# Designing a minibinder against a Cyclobacteriaceae nucleotidyltransferase

The target was a predicted nucleotidyltransferase from Cyclobacteriaceae. Its site ran from a helix bearing hydrophobic and acidic side chains, through a loop, to a strand and the residues just beyond it.

Target sequence: MKTGLSKEVWNEITEVFEKFTKINQVILFGSRAMGNFREGSDIDLAVKGDHIVLKDLLDIEVALEDLELIYKIDLVDFNKINNPELQAHIDRVGMVVYSKKMNKIDTTSLKTS

Starting binder, with 82 residues and three helices: DKDDYYYYYFKRVKALYRIYKYRKHTGSITIDDVVDIFDLAEKEIIRYKNDPDRRRRYRRRRPLYERDFYEYYNFLINLINQ

Here is the predicted structure of the unmutated complex.
């Protein structure tokens, strides 16, 4: 499904997420996930991670604003959502757009026992 | 410069909008969370004041800022009128 954003825009956004080790996944939702976006539609993102607090979200927002994109990016903490309509929407239409990769180092030492 | 004052107002109004959105999504907000949100707004304002290229960078993105400011302002006015 098309999001209306170029690969280059997604690469810039993804590079920001890689700087924040607490982020495990980021999920696109809203109009760009549903395919009914307009040219100027917001980018709605849910952040999944380990022990994320508000300050982490604020720091991520600053880093994204420093990209100086022409889009507003809205972040929510996925694990702290306490709004049933929002949760149901993300469950129905959410698209994983970033996943942290951690599959090599921790399992190698356990294998030798 | 009037662009400078609009940037300051934009960041402070955005902080109020962040407080509302965070509480709406999570069901609660602490005093420390509110302090963190306003501290961010003040740090962004200080960084802007110290940027020698600030007015060019602001003006390049002014249509986005004006759309966002109008959205935040109307949201707050509607909230007050409930």

Nothing was measured in a laboratory, so every structure and every effect was a computed prediction. Each design was made from the best one so far, called the baseline, and compared with it. All changes were in the binder.

## Helix 3 and the target's loop

Design 1 made R61V in helix 3, where the arginine had rested against target E68 and hydrogen-bonded to the backbone of target L69. The variant was predicted to bind about as well and was not kept. Valine lost the hydrogen bond but still touched target E68, suggesting that the bond mattered little.

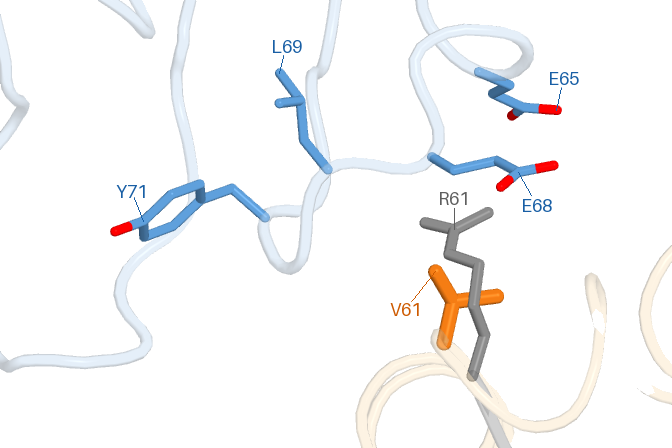
R61V beside target E65, E68, L69 and Y71, with the old side chain gray, the new one orange and target residues blue. In every panel, a dashed line is a polar contact in that particular model; only those that persist from model to model count as bonds in the text.

Design 2 made E71R in helix 3, replacing a glutamate that had a salt bridge to target K72 and lay near the like-charged target D42. Incorporating it did not appreciably alter predicted affinity, and the baseline stood. Arginine paired with target D42 but sat near target K72, apparently preserving the balance of one attraction and one repulsion.

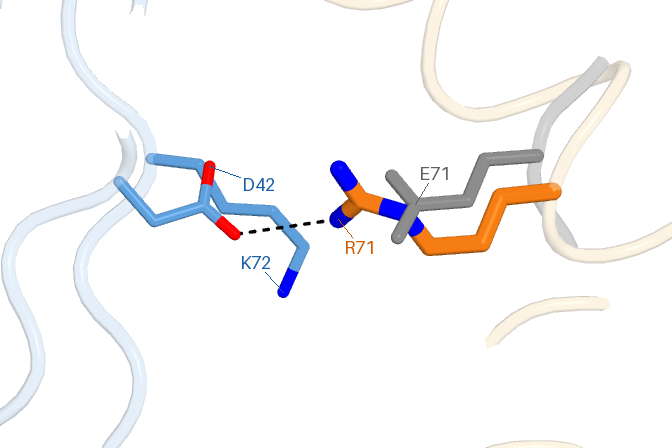
E71R with target D42 and K72.

Design 3 combined Y22T in helix 1 with L64S in helix 3. The tyrosine had touched target L54, and the leucine target I70 and Y71. Introducing the pair brought a large decline in predicted binding, and it was dropped. The binder could no longer be placed reliably, perhaps because small polar side chains left two hydrophobic patches uncovered.

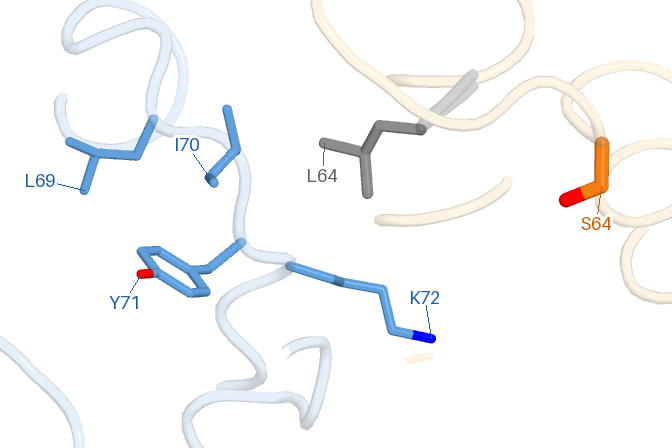
L64S, laid onto the baseline's pose, with target L69, I70, Y71 and K72.

Design 4 made D68L in helix 3, where the aspartate had lain against target K72. The effect on predicted binding was favorable, and this became the baseline. Leucine only grazed target I70, but binder Y17 gained hydrogen bonds to target K72 and D74, while three arginines of helix 3 lost polar contacts. Removing a charge near an acidic surface may have let the binder settle differently.

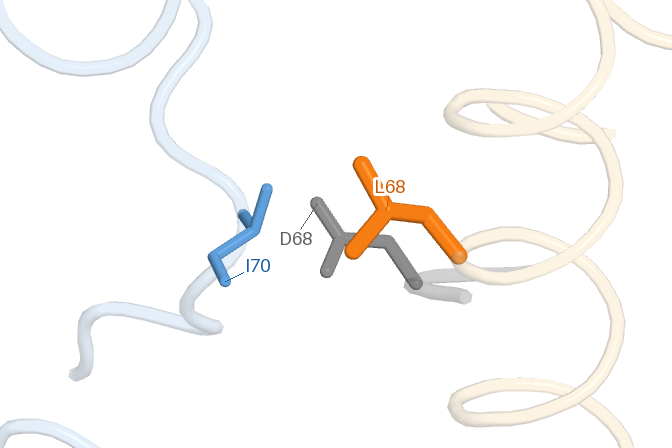
D68L near target I70, with the old binder laid onto the new pose.

## The target's strand and its flanks

Design 5 made Y72K in helix 3, replacing a tyrosine that had leaned on target K72. The variant showed greatly reduced predicted binding and was discarded. The new lysine still touched the target's lysine, and binder Y17 lost its hydrogen bond to that residue. Repulsion between the two positive charges was the likely cause.

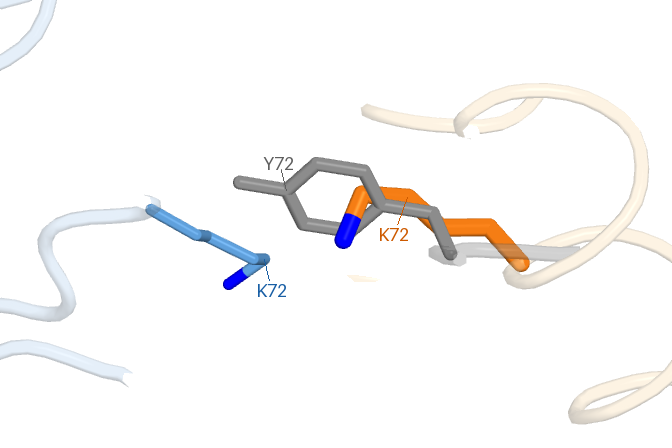
The binder's Y72K beside the target's K72.

Design 6 combined H25R and T26N in helix 1 with L64R. The histidine had nestled against target V76 and L86, its backbone hydrogen-bonded to that of target N82. The threonine had touched target K80, and the leucine target I70. The variant was predicted to bind far worse and was dropped. In a different pose, binder R25 paired with target D74, binder N26 met target N83 and L86, and binder R64 found no stable partner. Lost hydrophobic packing may have contributed.

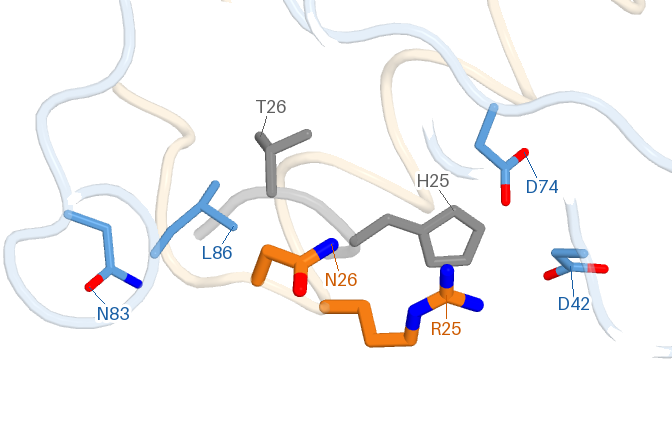
H25R and T26N with target D42, D74, N83 and L86, the old binder laid onto the new pose.

Design 7 made E44D in helix 2, with R67K and Y72F in helix 3. The glutamate had touched target V62 near target E65, the arginine had brushed target I70, and the tyrosine had contacted target K72. Incorporating these reduced predicted affinity, so none was kept. The shorter aspartate lost target V62 yet stayed near the like charge, while lysine and phenylalanine only skimmed target G40 and K72, respectively. Even conservative changes seemed to loosen the fit.

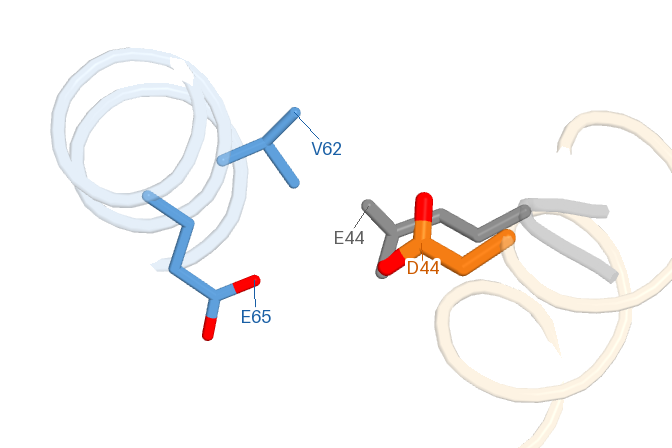
E44D with target V62 and E65.

Design 8 paired K14M in helix 1 with R47L in helix 2, replacing residues salt-bridged to target E65 and D66, respectively. Introducing them gave a decline in predicted binding, and the baseline stood. Neither new side chain held a contact, and binder Y17 lost its hold on target K72 and D74. The acidic helix probably preferred positive partners.

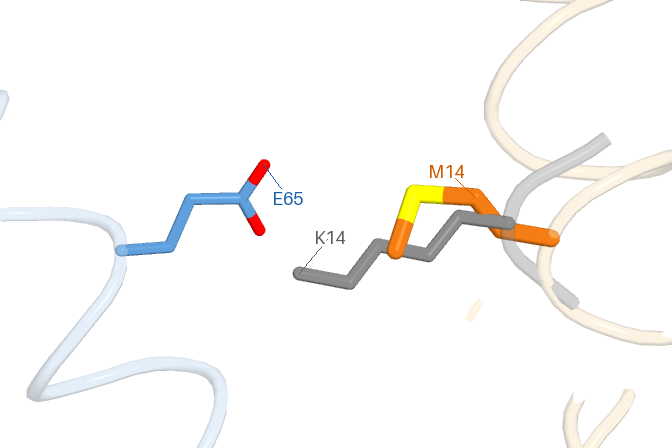
K14M with target E65.

Design 9 made H25R alone, at the histidine contacting target V76, L86 and N82. Its effect on predicted binding was severely detrimental, and it was rejected. The pose again changed, with arginine reaching target D74. This change thus sufficed for a large loss, and a salt bridge apparently could not replace a ring seated on a hydrophobic patch.

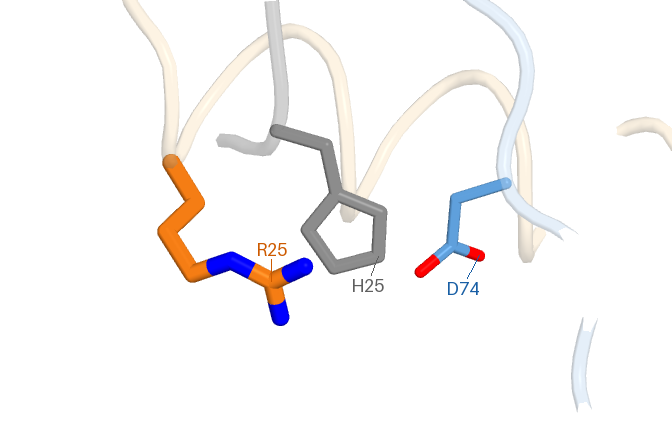
H25R with target D74, the old binder laid onto the new pose.

Design 10 combined K21D in helix 1, G27A in the following loop and R57K in helix 3. The lysine and glycine had made glancing contact with target D74 and N82, respectively, and the arginine had a salt bridge to target E68. The variant showed sharply reduced predicted binding and was set aside. No dependable pose emerged to explain this, although an aspartate near target D74 could have been repelled.

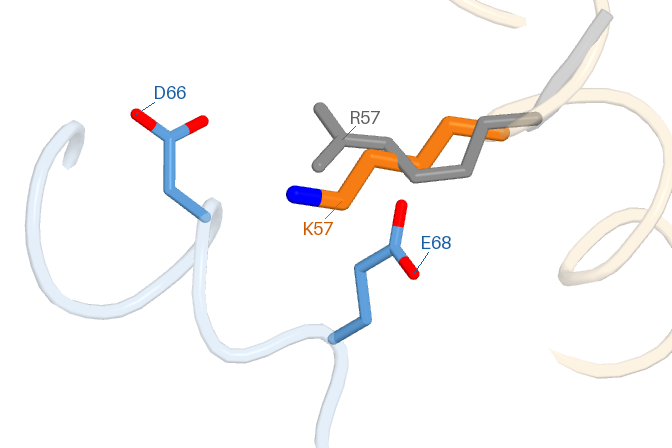
R57K, laid onto the baseline's pose, with target D66 and E68.

Design 11 made Y22I and Y65F. The first tyrosine had rested on target L54, and the second, in helix 3, had brushed target E68. The variant was predicted to bind far worse and was not kept. The pose shifted, isoleucine scarcely reached target L54, and phenylalanine held no contact. Together with design 3, this hinted that binder position 22 needed a large ring, though neither design isolated it.

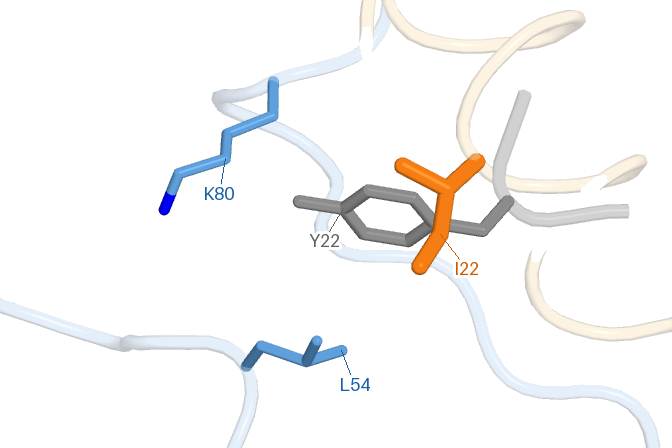
Y22I with target L54 and K80.

Design 12 paired H25Y with L40H in helix 2. The old histidine had contacted target V76, L86 and N82, and the leucine target L58 and V62. Incorporating both boosted predicted affinity, making this the baseline. Tyrosine kept the backbone bond to target N82, spread across target V76, D77, K80 and I81, and hydrogen-bonded to the backbone of target D77. Binder H40 retained target L58 and added a hydrogen bond to target D59. Either ring could have helped by combining packing with a polar bond.

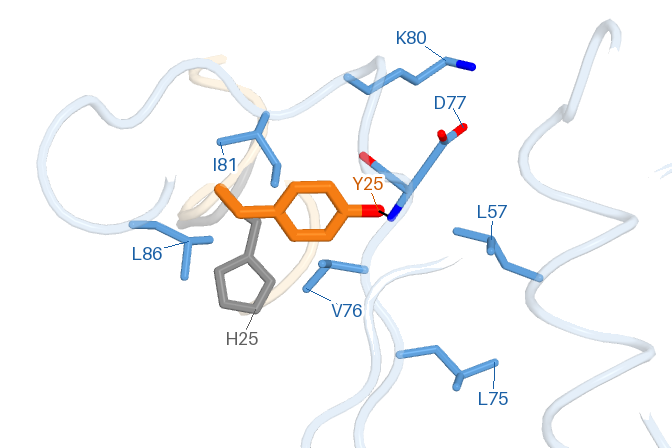
H25Y with target residues including V76, D77, K80, I81 and L86.

## The acidic face and neighboring hydrophobic patches

Design 13 combined K21Q, R61N and Y72H. The lysine had no stable contact, the arginine had a salt bridge and a backbone hydrogen bond to target E68, and the tyrosine had touched target K72. Introducing them brought an improvement in predicted binding, and all three entered the baseline. Glutamine grazed target D74, asparagine hydrogen-bonded to target E68, and histidine stayed against target K72. Binder R18 also gained a salt bridge to target E65, which may have helped, but no single change could be credited.

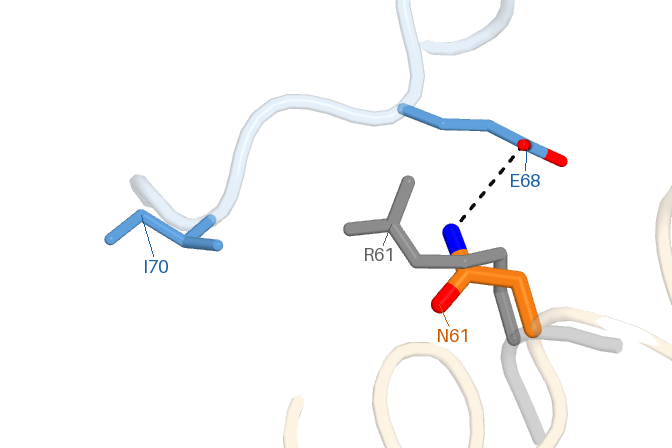
R61N with target E68 and I70.

Design 14 made K14R, L64E and E71Q. The lysine had linked target E65 with the backbone of target I73, the leucine had covered target E68 and L69, and the glutamate had skimmed target K72. The effect on predicted binding was strongly detrimental, and the baseline stood. Arginine paired with target E61 and E65 but lost the backbone bond, and glutamine made only faint contacts. Binder E64 touched target I70, while binder Y65 lost target E68. A negative charge beside that acidic residue was one plausible cause.

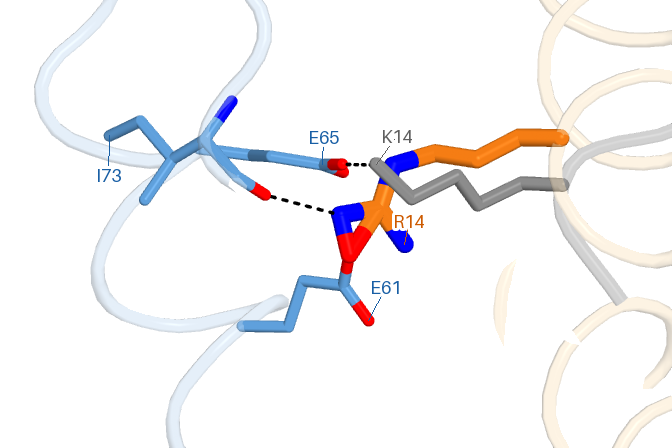
K14R with target E61, E65 and I73.

Design 15 paired R18A in helix 1 with L68D. The arginine had salt bridges to target E61 and E65, whereas the leucine had no lasting contact. The variant showed greatly reduced predicted binding and was discarded. Alanine held no contact, aspartate brushed target K72, and binder Y17 lost target D74. Both removing the bridges and reversing design 4 probably contributed.

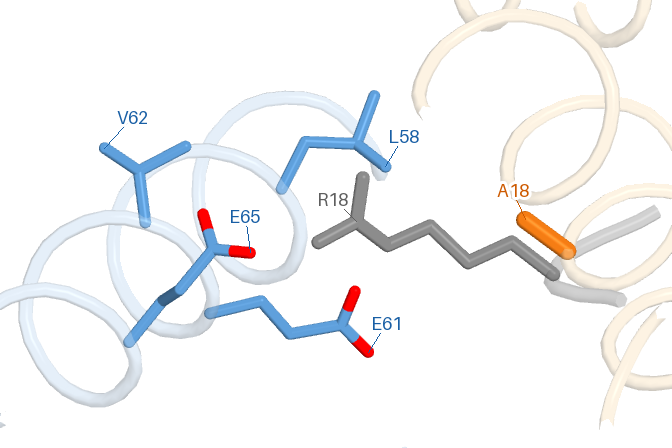
R18A with target L58, E61, V62 and E65.

Design 16 combined Y25L, I37M in helix 2 and Y58F in helix 3. Binder Y25 had occupied the patch around target V76, the isoleucine had touched target L54 and L58, and binder Y58 had grazed target E68. The variant was predicted to bind far worse and was dropped. Methionine kept both leucine contacts and phenylalanine held none, while binder L25 touched only target V76 and L86, without either hydrogen bond. That loss seemed the likeliest explanation.

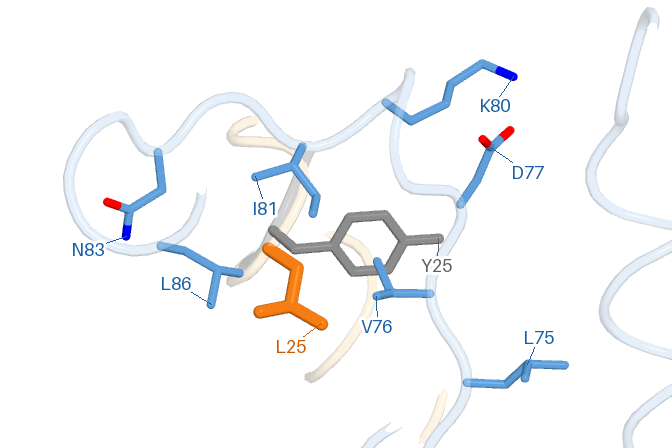
Y25L with target residues including V76, D77, K80, I81 and L86.

Design 17 made K11R in helix 1 and D33H in helix 2. The lysine had paired with target E65, and the aspartate had touched target L54. Incorporating them left predicted affinity essentially unaltered, and neither was kept. Histidine stayed on target L54, while arginine bridged target E65 and D66 and touched target V62. The extra contacts did not translate into a gain, possibly because water competes for surface charges.

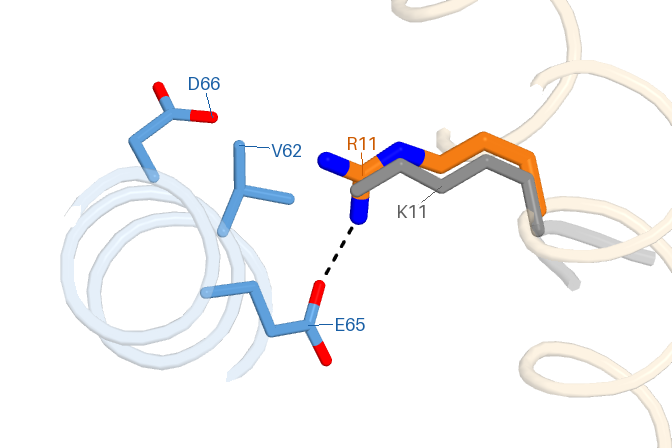
K11R with target V62, E65 and D66.

Design 18 paired D36R in helix 2 with L64I. The aspartate had skimmed target L54 and L58, and the leucine had covered target E68 and L69. Introducing them produced no real shift in predicted binding, so the baseline stood. Arginine remained peripheral, and isoleucine met target E68 and I70, suggesting that a similar hydrophobic side chain served equally well.

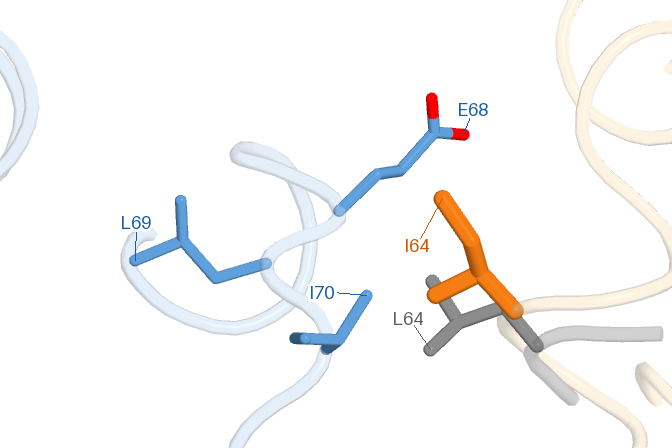
L64I with target E68, L69 and I70.

Design 19 made F10Y in helix 1 and D33V, replacing residues that had touched target E65 and L54, respectively. The variant showed essentially unchanged predicted binding and was not adopted. Tyrosine added a hydrogen bond to target E65, and valine only just reached target L54. The new bond may simply have replaced one to water.

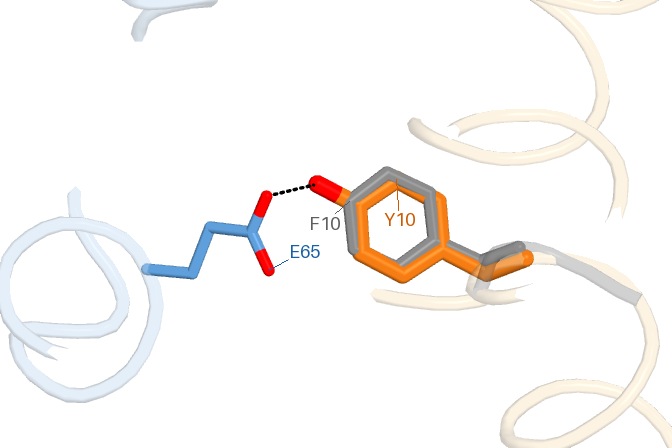
F10Y with target E65.

## The interface as a whole

The best was design 13, which carried K21Q, H25Y, L40H, R61N, D68L and Y72H. It was predicted to bind far better than the start, and its interface was modelled with confidence.

Final sequence: DKDDYYYYYFKRVKALYRIYQYRKYTGSITIDDVVDIFDHAEKEIIRYKNDPDRRRRYRRNRPLYERLFYEHYNFLINLINQ

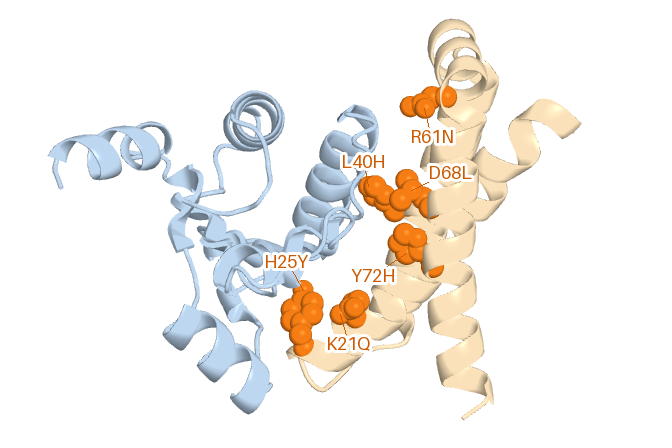
The final complex, with the target pale blue, the binder pale orange and side chains that differ from the start as orange spheres.

The predictions favored a binder with helix 1 carrying much of the interface. Binder position 25 suited a ring able to pack and hydrogen-bond, with tyrosine in the best design. Binder Y22 covered target L54, and binder Y17 bonded to target K72 and D74. Positive side chains at binder positions 11, 14 and 18 met the acidic patch of target E61 and E65.

In helix 2, the favored design placed hydrophobic I37 and polar H40 against the target's leucine-rich helix. In helix 3, the predictions suited a hydrogen-bonding residue at 61, leucine or isoleucine at 64, leucine over aspartate at 68, and a polar ring at 72. Binder positions 33, 36 and 71 tolerated quite different side chains.

The clearest things to avoid were arginine at binder position 25 and lysine at 72, each of which sharply lowered predicted binding on its own. With less certainty, because the changes came in groups, the predictions also disfavored shrinking binder Y22, removing the positive charge at 14 or 18, and placing acidic side chains at 21 or 64.